User: A loop arginine of the DUF5615 domain-containing protein sits where both chains of my antibody Fv meet this target. How do changes to the antibody fare?

Target: MKFVADENLDRQVVERLRGDGHVVWYVAEMAPGVSDQDVLNLANHEQAVLVTADKDFGELVFRQHLLSPGVILLRLTELLPTVKAEVLARAITGHMKEMAGNFVVVSHRAIRIRQSRT

Starting design: VH: QVQLVESGGGVVRPGRSLRLSCAASGFTGEYAAENWVRQAPGKGLEWVAYIWLGEIFKYYRDSVKGRFTISRDDSKNTLYLQMNSLRTEDTAVYYCARDGLIVETDEGATIDPEVWGLGTTVTVSS VL: DIVMTQSPLSLSVTPGEPASISCRSSQSLDEFDGSILLDWYLQKPGHSPQLLIYLVSYRASGVPDRFSGSGSGTEYTLKISRVEAEDVGVYYCMQSTDLPFTFGQGTKLEIK

Predicted starting complex, target first:
Amino acid sequence: MKFVADENLDRQVVERLRGDGHVVWYVAEMAPGVSDQDVLNLANHEQAVLVTADKDFGELVFRQHLLSPGVILLRLTELLPTVKAEVLARAITGHMKEMAGNFVVVSHRAIRIRQSRT
Amino acid sequence: QVQLVESGGGVVRPGRSLRLSCAASGFTGEYAAENWVRQAPGKGLEWVAYIWLGEIFKYYRDSVKGRFTISRDDSKNTLYLQMNSLRTEDTAVYYCARDGLIVETDEGATIDPEVWGLGTTVTVSS
Amino acid sequence: DIVMTQSPLSLSVTPGEPASISCRSSQSLDEFDGSILLDWYLQKPGHSPQLLIYLVSYRASGVPDRFSGSGSGTEYTLKISRVEAEDVGVYYCMQSTDLPFTFGQGTKLEIK
Repeated sequence: MKFVADENLDRQVVERLRGDGHVVWYVAEMAPGVSDQDVLNLANHEQAVLVTADKDFGELVFRQHLLSPGVILLRLTELLPTVKAEVLARAITGHMKEMAGNFVVVSHRAIRIRQSRT
Repeated sequence: QVQLVESGGGVVRPGRSLRLSCAASGFTGEYAAENWVRQAPGKGLEWVAYIWLGEIFKYYRDSVKGRFTISRDDSKNTLYLQMNSLRTEDTAVYYCARDGLIVETDEGATIDPEVWGLGTTVTVSS
Repeated sequence: DIVMTQSPLSLSVTPGEPASISCRSSQSLDEFDGSILLDWYLQKPGHSPQLLIYLVSYRASGVPDRFSGSGSGTEYTLKISRVEAEDVGVYYCMQSTDLPFTFGQGTKLEIK
């Protein structure tokens, strides 16, 4: 899959996604000072799913339909970065088909998938 | 089908130790969390401990923290609860339980099978 | 810790009549995305607990449709539309939103 990783996402998560063969644009690597609008424009242009641990940003993007490829929100804040990477990798392996175009919340107990068009 | 069988319960004096085992027959996913839940005689259910992603996450209720250790041996597909410094208030039937992962969508939800063992009795008395 | 308070603690019901059990949490269980990790369990006499309802309102596999769950915020309800003899046991609500996970005190259902 293609992903855009928010500046605040742990580098270990990004490295795991790349190691699993995904294409990842990590905002922290590409251009310091990139705006939220620039991130959204890139993700829409590349048809890349936004991955973020920022609840407010993820929720805003979803509710205002700002990103057609979809959003994955990691609600794993108290986890070590390497554990966050493992949880996300397993969620993608099991549910990749349902993630594109949707708002997905990944937690320790549940994978919640909200369809933007329903 | 996955079945869970607890063992290692018994009668011990306060201050002693026991190790409970929970053997799974069948296979379990690495994503599923595993729990110990206890029930004192004539009382309700009480969550005790939680392990997830092998042994990466371990959580305990406050009353057992520092005395109990949850662990897992993947080669034996077995969950353990090491109970040290046992107290009379630890007297209970101890269940192991494996969570079902929930997948929720706008169309509805599914849950993988949640599995409970039959329980093993721990009695702490003088 | 989130305290789960059930009411009533005991019910005596004539077969075929409805039953209702409430569960109140000491704080809201709502998540921003609308999900609520609130489950209902039945422990039949001499048995381990079995899951009846997950996510407030979804029936686990094999659970009859006479069981239904509802609620939001701090108030949740399990309803049995027509109680049968096999429904006897102790019902527990349980939250797994925050650690430590907590159960209600239980509601014992008996046939009158």

Model: Every structure and every shift in binding described here is a computational prediction, unconfirmed by measurement. That residue is target Arg109, beside a strand that pairs with CDR-H3. HC and LC mark the antibody's heavy and light chains, each numbered sequentially. Each candidate is compared with the incumbent, the best design so far.

User: What does HC Ile102Gln do?

Model: This CDR-H3 isoleucine rests on target Arg109 and Ala110 and pairs its backbone with Arg109 and Ile111. The change is computed to be strongly unfavorable. No reliable pose emerges, but a nonpolar side chain may help hold the pairing in place.

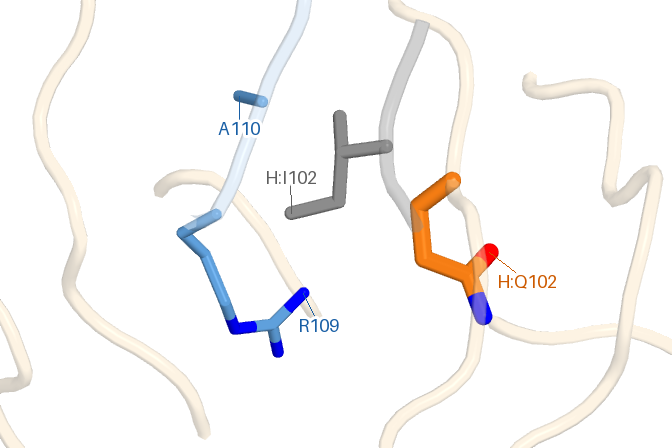
HC Ile102Gln is overlaid on the earlier pose, with the old side chain gray, the new one orange, and target Arg109 and Ala110 blue. Dashes in these pictures mark polar contacts in a single prediction; a bond that most other predictions lack is treated as absent in the text.

User: And LC Ser35Glu?

Model: The serine, in CDR-L1, hydrogen-bonds to target Arg112. With glutamate the modelled interaction gets weaker, and the pose is uncertain. The charge complements arginine, so the extra length may be the trouble.

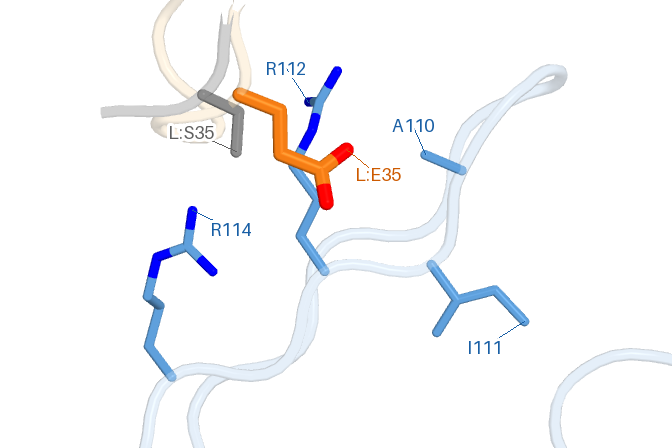
LC Ser35Glu is overlaid on the earlier pose near target Arg112 and Arg114.

User: What about HC Leu101Val?

Model: This CDR-H3 leucine lies against target Ala110 and Ile111. Valine is computed to be very unfavorable and gives no dependable pose. Shorter and branched next to the backbone, it may fail to reach that patch.

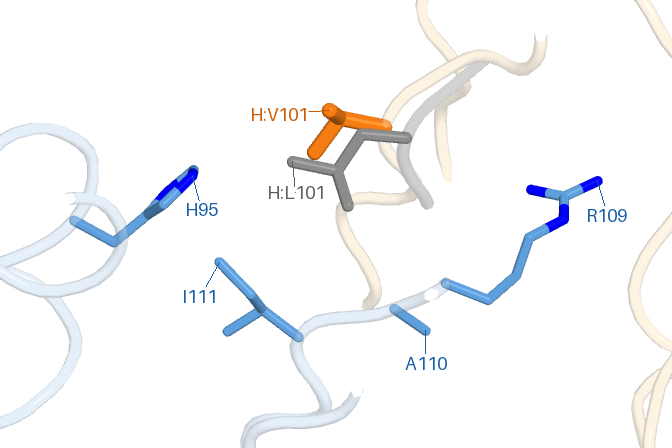
HC Leu101Val is overlaid on the earlier pose beside target Ala110 and Ile111.

User: How does LC Leu37Arg fare?

Model: The CDR-L1 leucine touches target Arg109, and the modelled interaction weakens on replacing it. The new contacts are uncertain, though repulsion between the arginines is plausible.

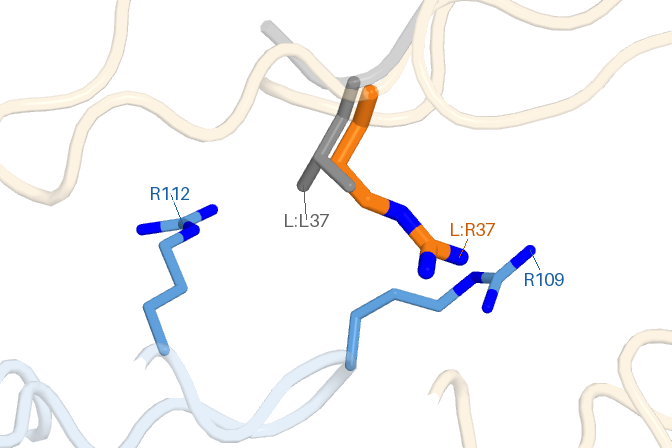
LC Leu37Arg is overlaid on the earlier pose near target Arg109 and Arg112.

User: Suppose HC Tyr50Arg comes with LC Asp39Pro?

Model: The CDR-H2 tyrosine contacts target His108, while the CDR-L1 aspartate forms a salt bridge with Arg109. Predicted binding is about the same, so the start remains the incumbent. The pose shifts: HC Arg50 hydrogen-bonds to the backbone of target Arg109, and LC Pro39 makes no lasting contact. Gains and losses may cancel.

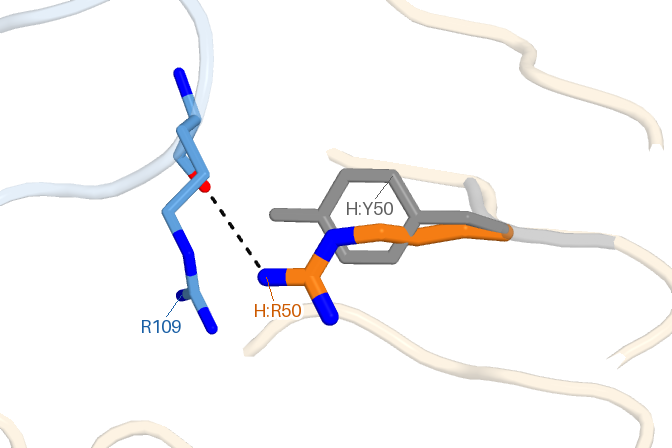
HC Tyr50Arg appears beside target Arg109, with the old binder overlaid on the new pose.

User: What happens with HC Thr105Val?

Model: This CDR-H3 threonine sits against target Ile113. The modelled interaction gets much weaker, with no trustworthy pose. Valine is nearly the same shape, which suggests the hydroxyl matters, but the contacts do not show why.

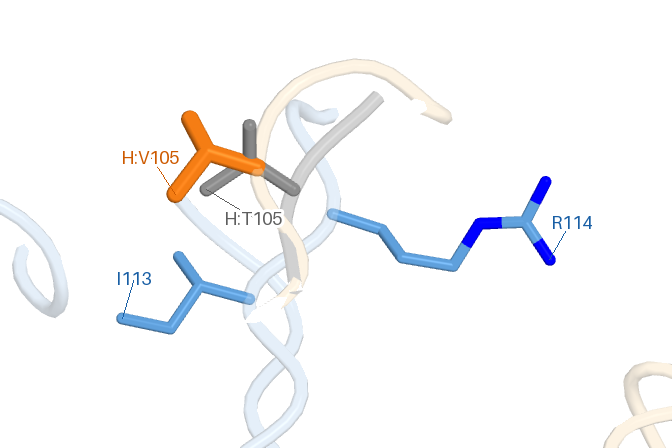
HC Thr105Val is shown with target Ile113 and Arg114.

User: And HC Leu101Ile?

Model: Replacing the leucine on target Ala110 and Ile111 with its isomer is computed to be unfavorable, though less so than valine. The pose is again unresolved. Since size is unchanged, branching near the backbone may fit poorly.

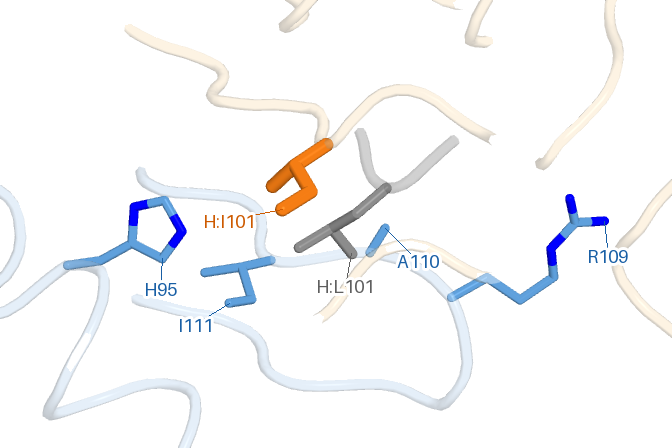
HC Leu101Ile is shown with target His95, Ala110 and Ile111.

User: What about LC Ser35Lys?

Model: This replaces the serine bonded to target Arg112, and the modelled interaction gets weaker, without a settled pose. Charge repulsion could contribute, but glutamate also loses ground, so a preference for small size fits both.

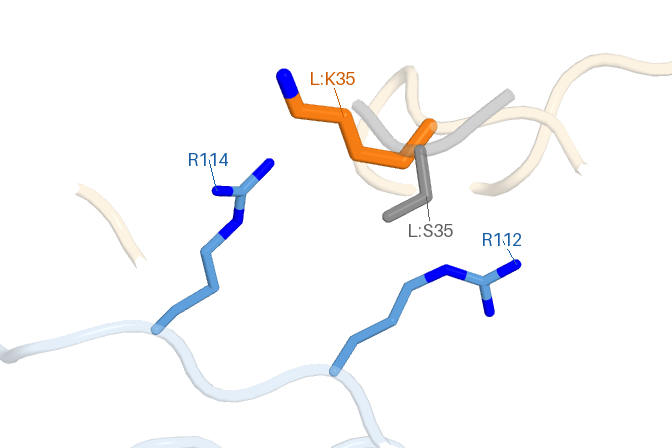
LC Ser35Lys is shown with target Arg112 and Arg114.

User: And HC Leu101Phe?

Model: Here too the leucine starts on target Ala110 and Ile111. Phenylalanine is computed to be favorable, and this candidate becomes the incumbent. The ring keeps those contacts and adds target Arg109, while LC Asp33 moves its salt bridge from target Arg112 to Arg114. The patch seems to suit a large hydrophobic group that branches farther out than valine or isoleucine.

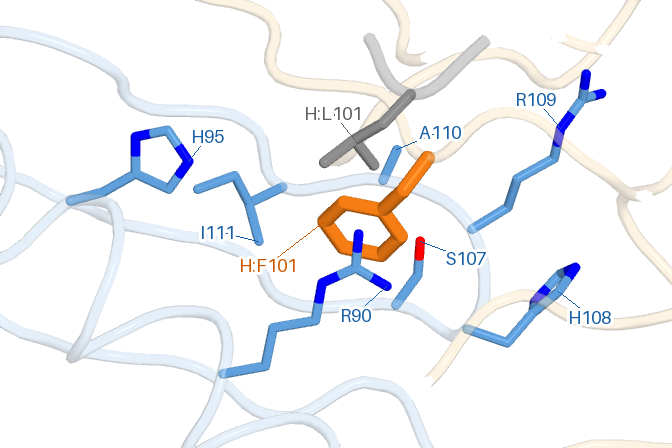
HC Leu101Phe is shown with target Arg109, Ala110 and Ile111.

User: How about HC Glu114Tyr with LC Leu37Ile?

Model: Both meet target Arg109, the CDR-H3 glutamate through a salt bridge and the leucine through packing. The pair is computed to be roughly neutral and is not kept. Both new residues lie against Arg109, and LC Asp30 gains a salt bridge to target Lys55, perhaps offsetting lost charge pairing.

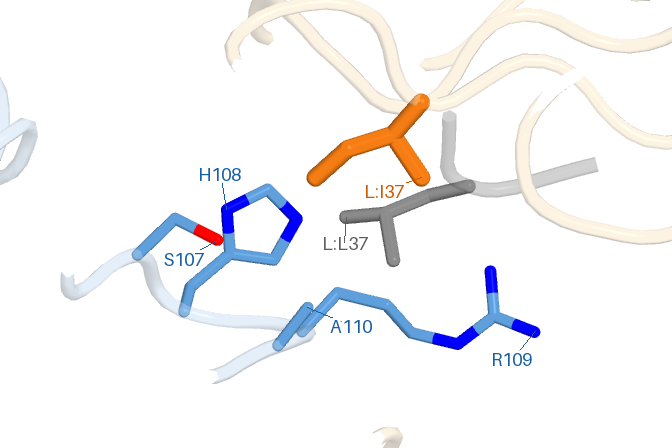
LC Leu37Ile is shown with target His108 and Arg109.

User: What do HC Asp99Ile and LC Glu31Asp do together?

Model: In the incumbent, the CDR-H3 aspartate only grazes target Arg109, as the CDR-L1 glutamate does Lys55. The modelled interaction gets stronger, and both changes carry forward. HC Ile99 packs against target Arg109, and LC Asp31 forms salt bridges with target Arg75 and Arg112. Either could explain the gain from this candidate alone.

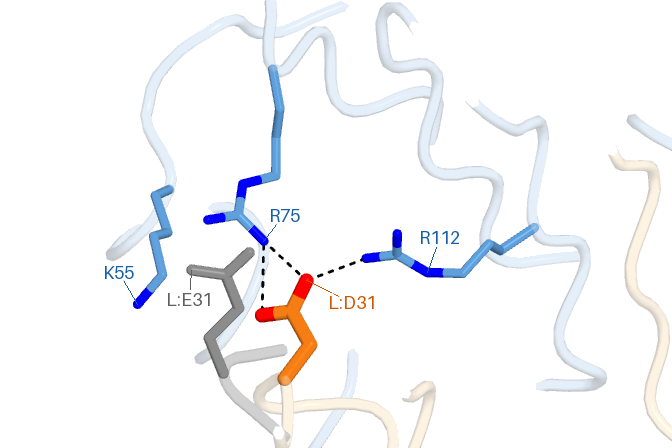
LC Glu31Asp appears near target Lys55, Arg75 and Arg112, with the old binder overlaid on the new pose.

User: What about LC Asp31Glu on its own?

Model: This reverts the aspartate that bridges target Arg75 and Arg112. Predicted binding holds about level, and the incumbent keeps aspartate. Glutamate loses those bridges and just brushes target Lys55. The previous gain therefore probably comes from HC Ile99, whose nonpolar surface may suit the hydrocarbon stretch of target Arg109.

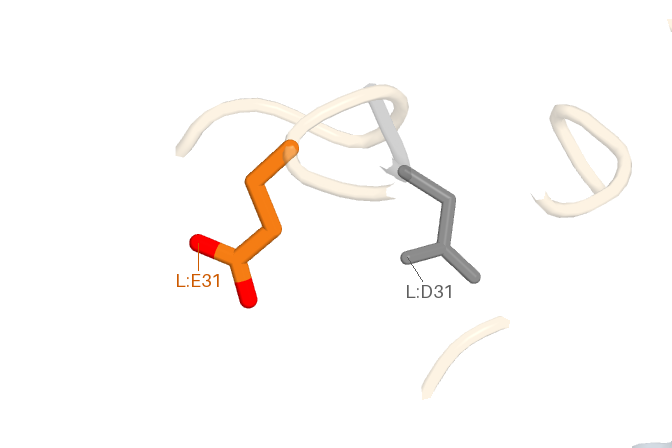
LC Asp31Glu appears with the old binder overlaid on the new pose and no target residue close enough to draw.

User: And HC Ile99Tyr with LC Ser35Glu?

Model: The isoleucine rests on target Arg109 and the serine on Arg112. Together the changes are computed to be strongly unfavorable. Each new residue keeps its partner, but HC Phe101 loses target His108 and HC Ile102 stops packing against target Arg109. Added bulk may disturb CDR-H3, though the glutamate is unfavorable alone and tyrosine's share is unknown.

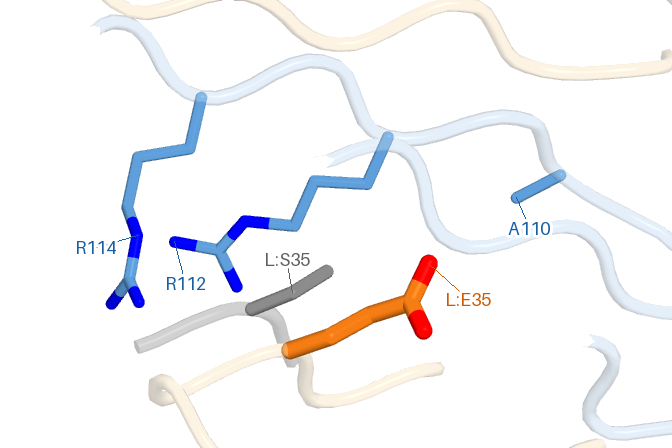
LC Ser35Glu is shown with target Ala110, Arg112 and Arg114.

User: How does HC Tyr31Leu fare?

Model: This CDR-H1 tyrosine leans on Arg90 in a target helix. With leucine the modelled interaction gets stronger, giving a new incumbent. Leucine keeps that contact, the backbone of HC Glu30 hydrogen-bonds to target Arg90, and LC Phe32 picks up target Arg75 while leaving Phe62 and Arg63. A smaller side chain may let the loop settle against the helix.

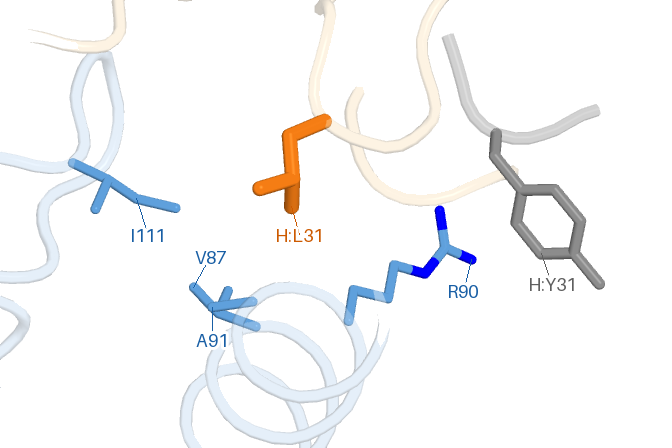
HC Tyr31Leu appears near target Val87, Arg90 and Ala91, with the old binder overlaid on the new pose.

User: What does HC Gly100Glu do?

Model: The backbone of this CDR-H3 glycine hydrogen-bonds to target Arg109. Glutamate is computed to be unfavorable. That bond survives, but HC Ile102 loses its packing on target Arg109, and LC Asp31 its bridge to target Arg112. The loop may need glycine's flexibility.

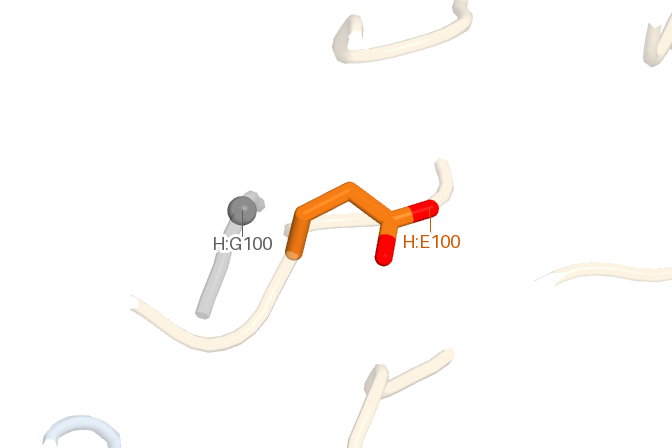
HC Gly100Glu is shown with no target residue close enough to draw.

User: And LC Asp31Arg?

Model: The aspartate pairs with target Arg75 and Arg112. Reversing its charge leaves the modelled interaction essentially unchanged, and the incumbent stays. The arginine only skims target Arg75, and LC Phe32 loses some packing, so those salt bridges again appear dispensable.

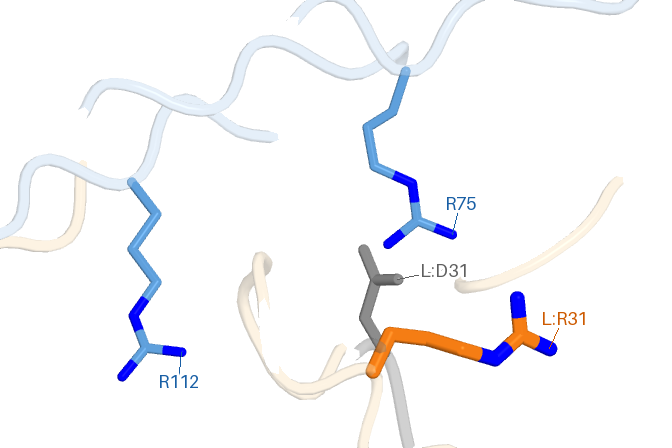
LC Asp31Arg is shown with target Arg75 and Arg112.

User: Which candidate ranks highest overall?

Model: The one carrying HC Tyr31Leu, HC Asp99Ile, HC Leu101Phe and LC Glu31Asp. Its modelled interaction is much stronger than the start's, and its interface is confidently predicted.

Final design: VH: QVQLVESGGGVVRPGRSLRLSCAASGFTGELAAENWVRQAPGKGLEWVAYIWLGEIFKYYRDSVKGRFTISRDDSKNTLYLQMNSLRTEDTAVYYCARIGFIVETDEGATIDPEVWGLGTTVTVSS VL: DIVMTQSPLSLSVTPGEPASISCRSSQSLDDFDGSILLDWYLQKPGHSPQLLIYLVSYRASGVPDRFSGSGSGTEYTLKISRVEAEDVGVYYCMQSTDLPFTFGQGTKLEIK

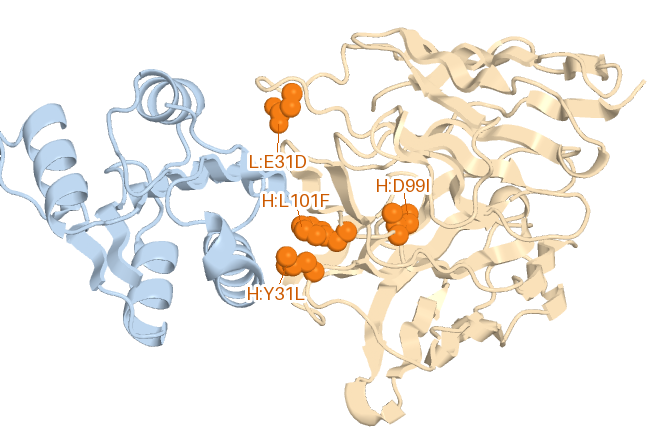
The final complex shows the target in pale blue, the binder in pale orange, and side chains that differ from the start as orange spheres.

User: What does this target want from a binder?

Model: The predictions favor a CDR-H3 that pairs its backbone with target Arg109, Ile111 and Ile113 through HC Ile102 and Glu104, supported by hydrophobic HC Ile99 and Phe101. Around the helix bearing target Val87 and Arg90, they favor leucine at HC 31, alongside the existing HC Trp52 and Leu53. LC Phe32 and Asp33 contact the region around target Arg75 and Arg112, where LC 35 does best as a small serine and LC 31 tolerates either charge.

Although the site is rich in arginine, the computed gains seem to come from fit more than from added negative charge. The predictions disfavor valine or isoleucine at HC 101, glutamate at HC 100, glutamine at HC 102, valine at HC 105, long charged residues at LC 35, and arginine at LC 37 facing target Arg109.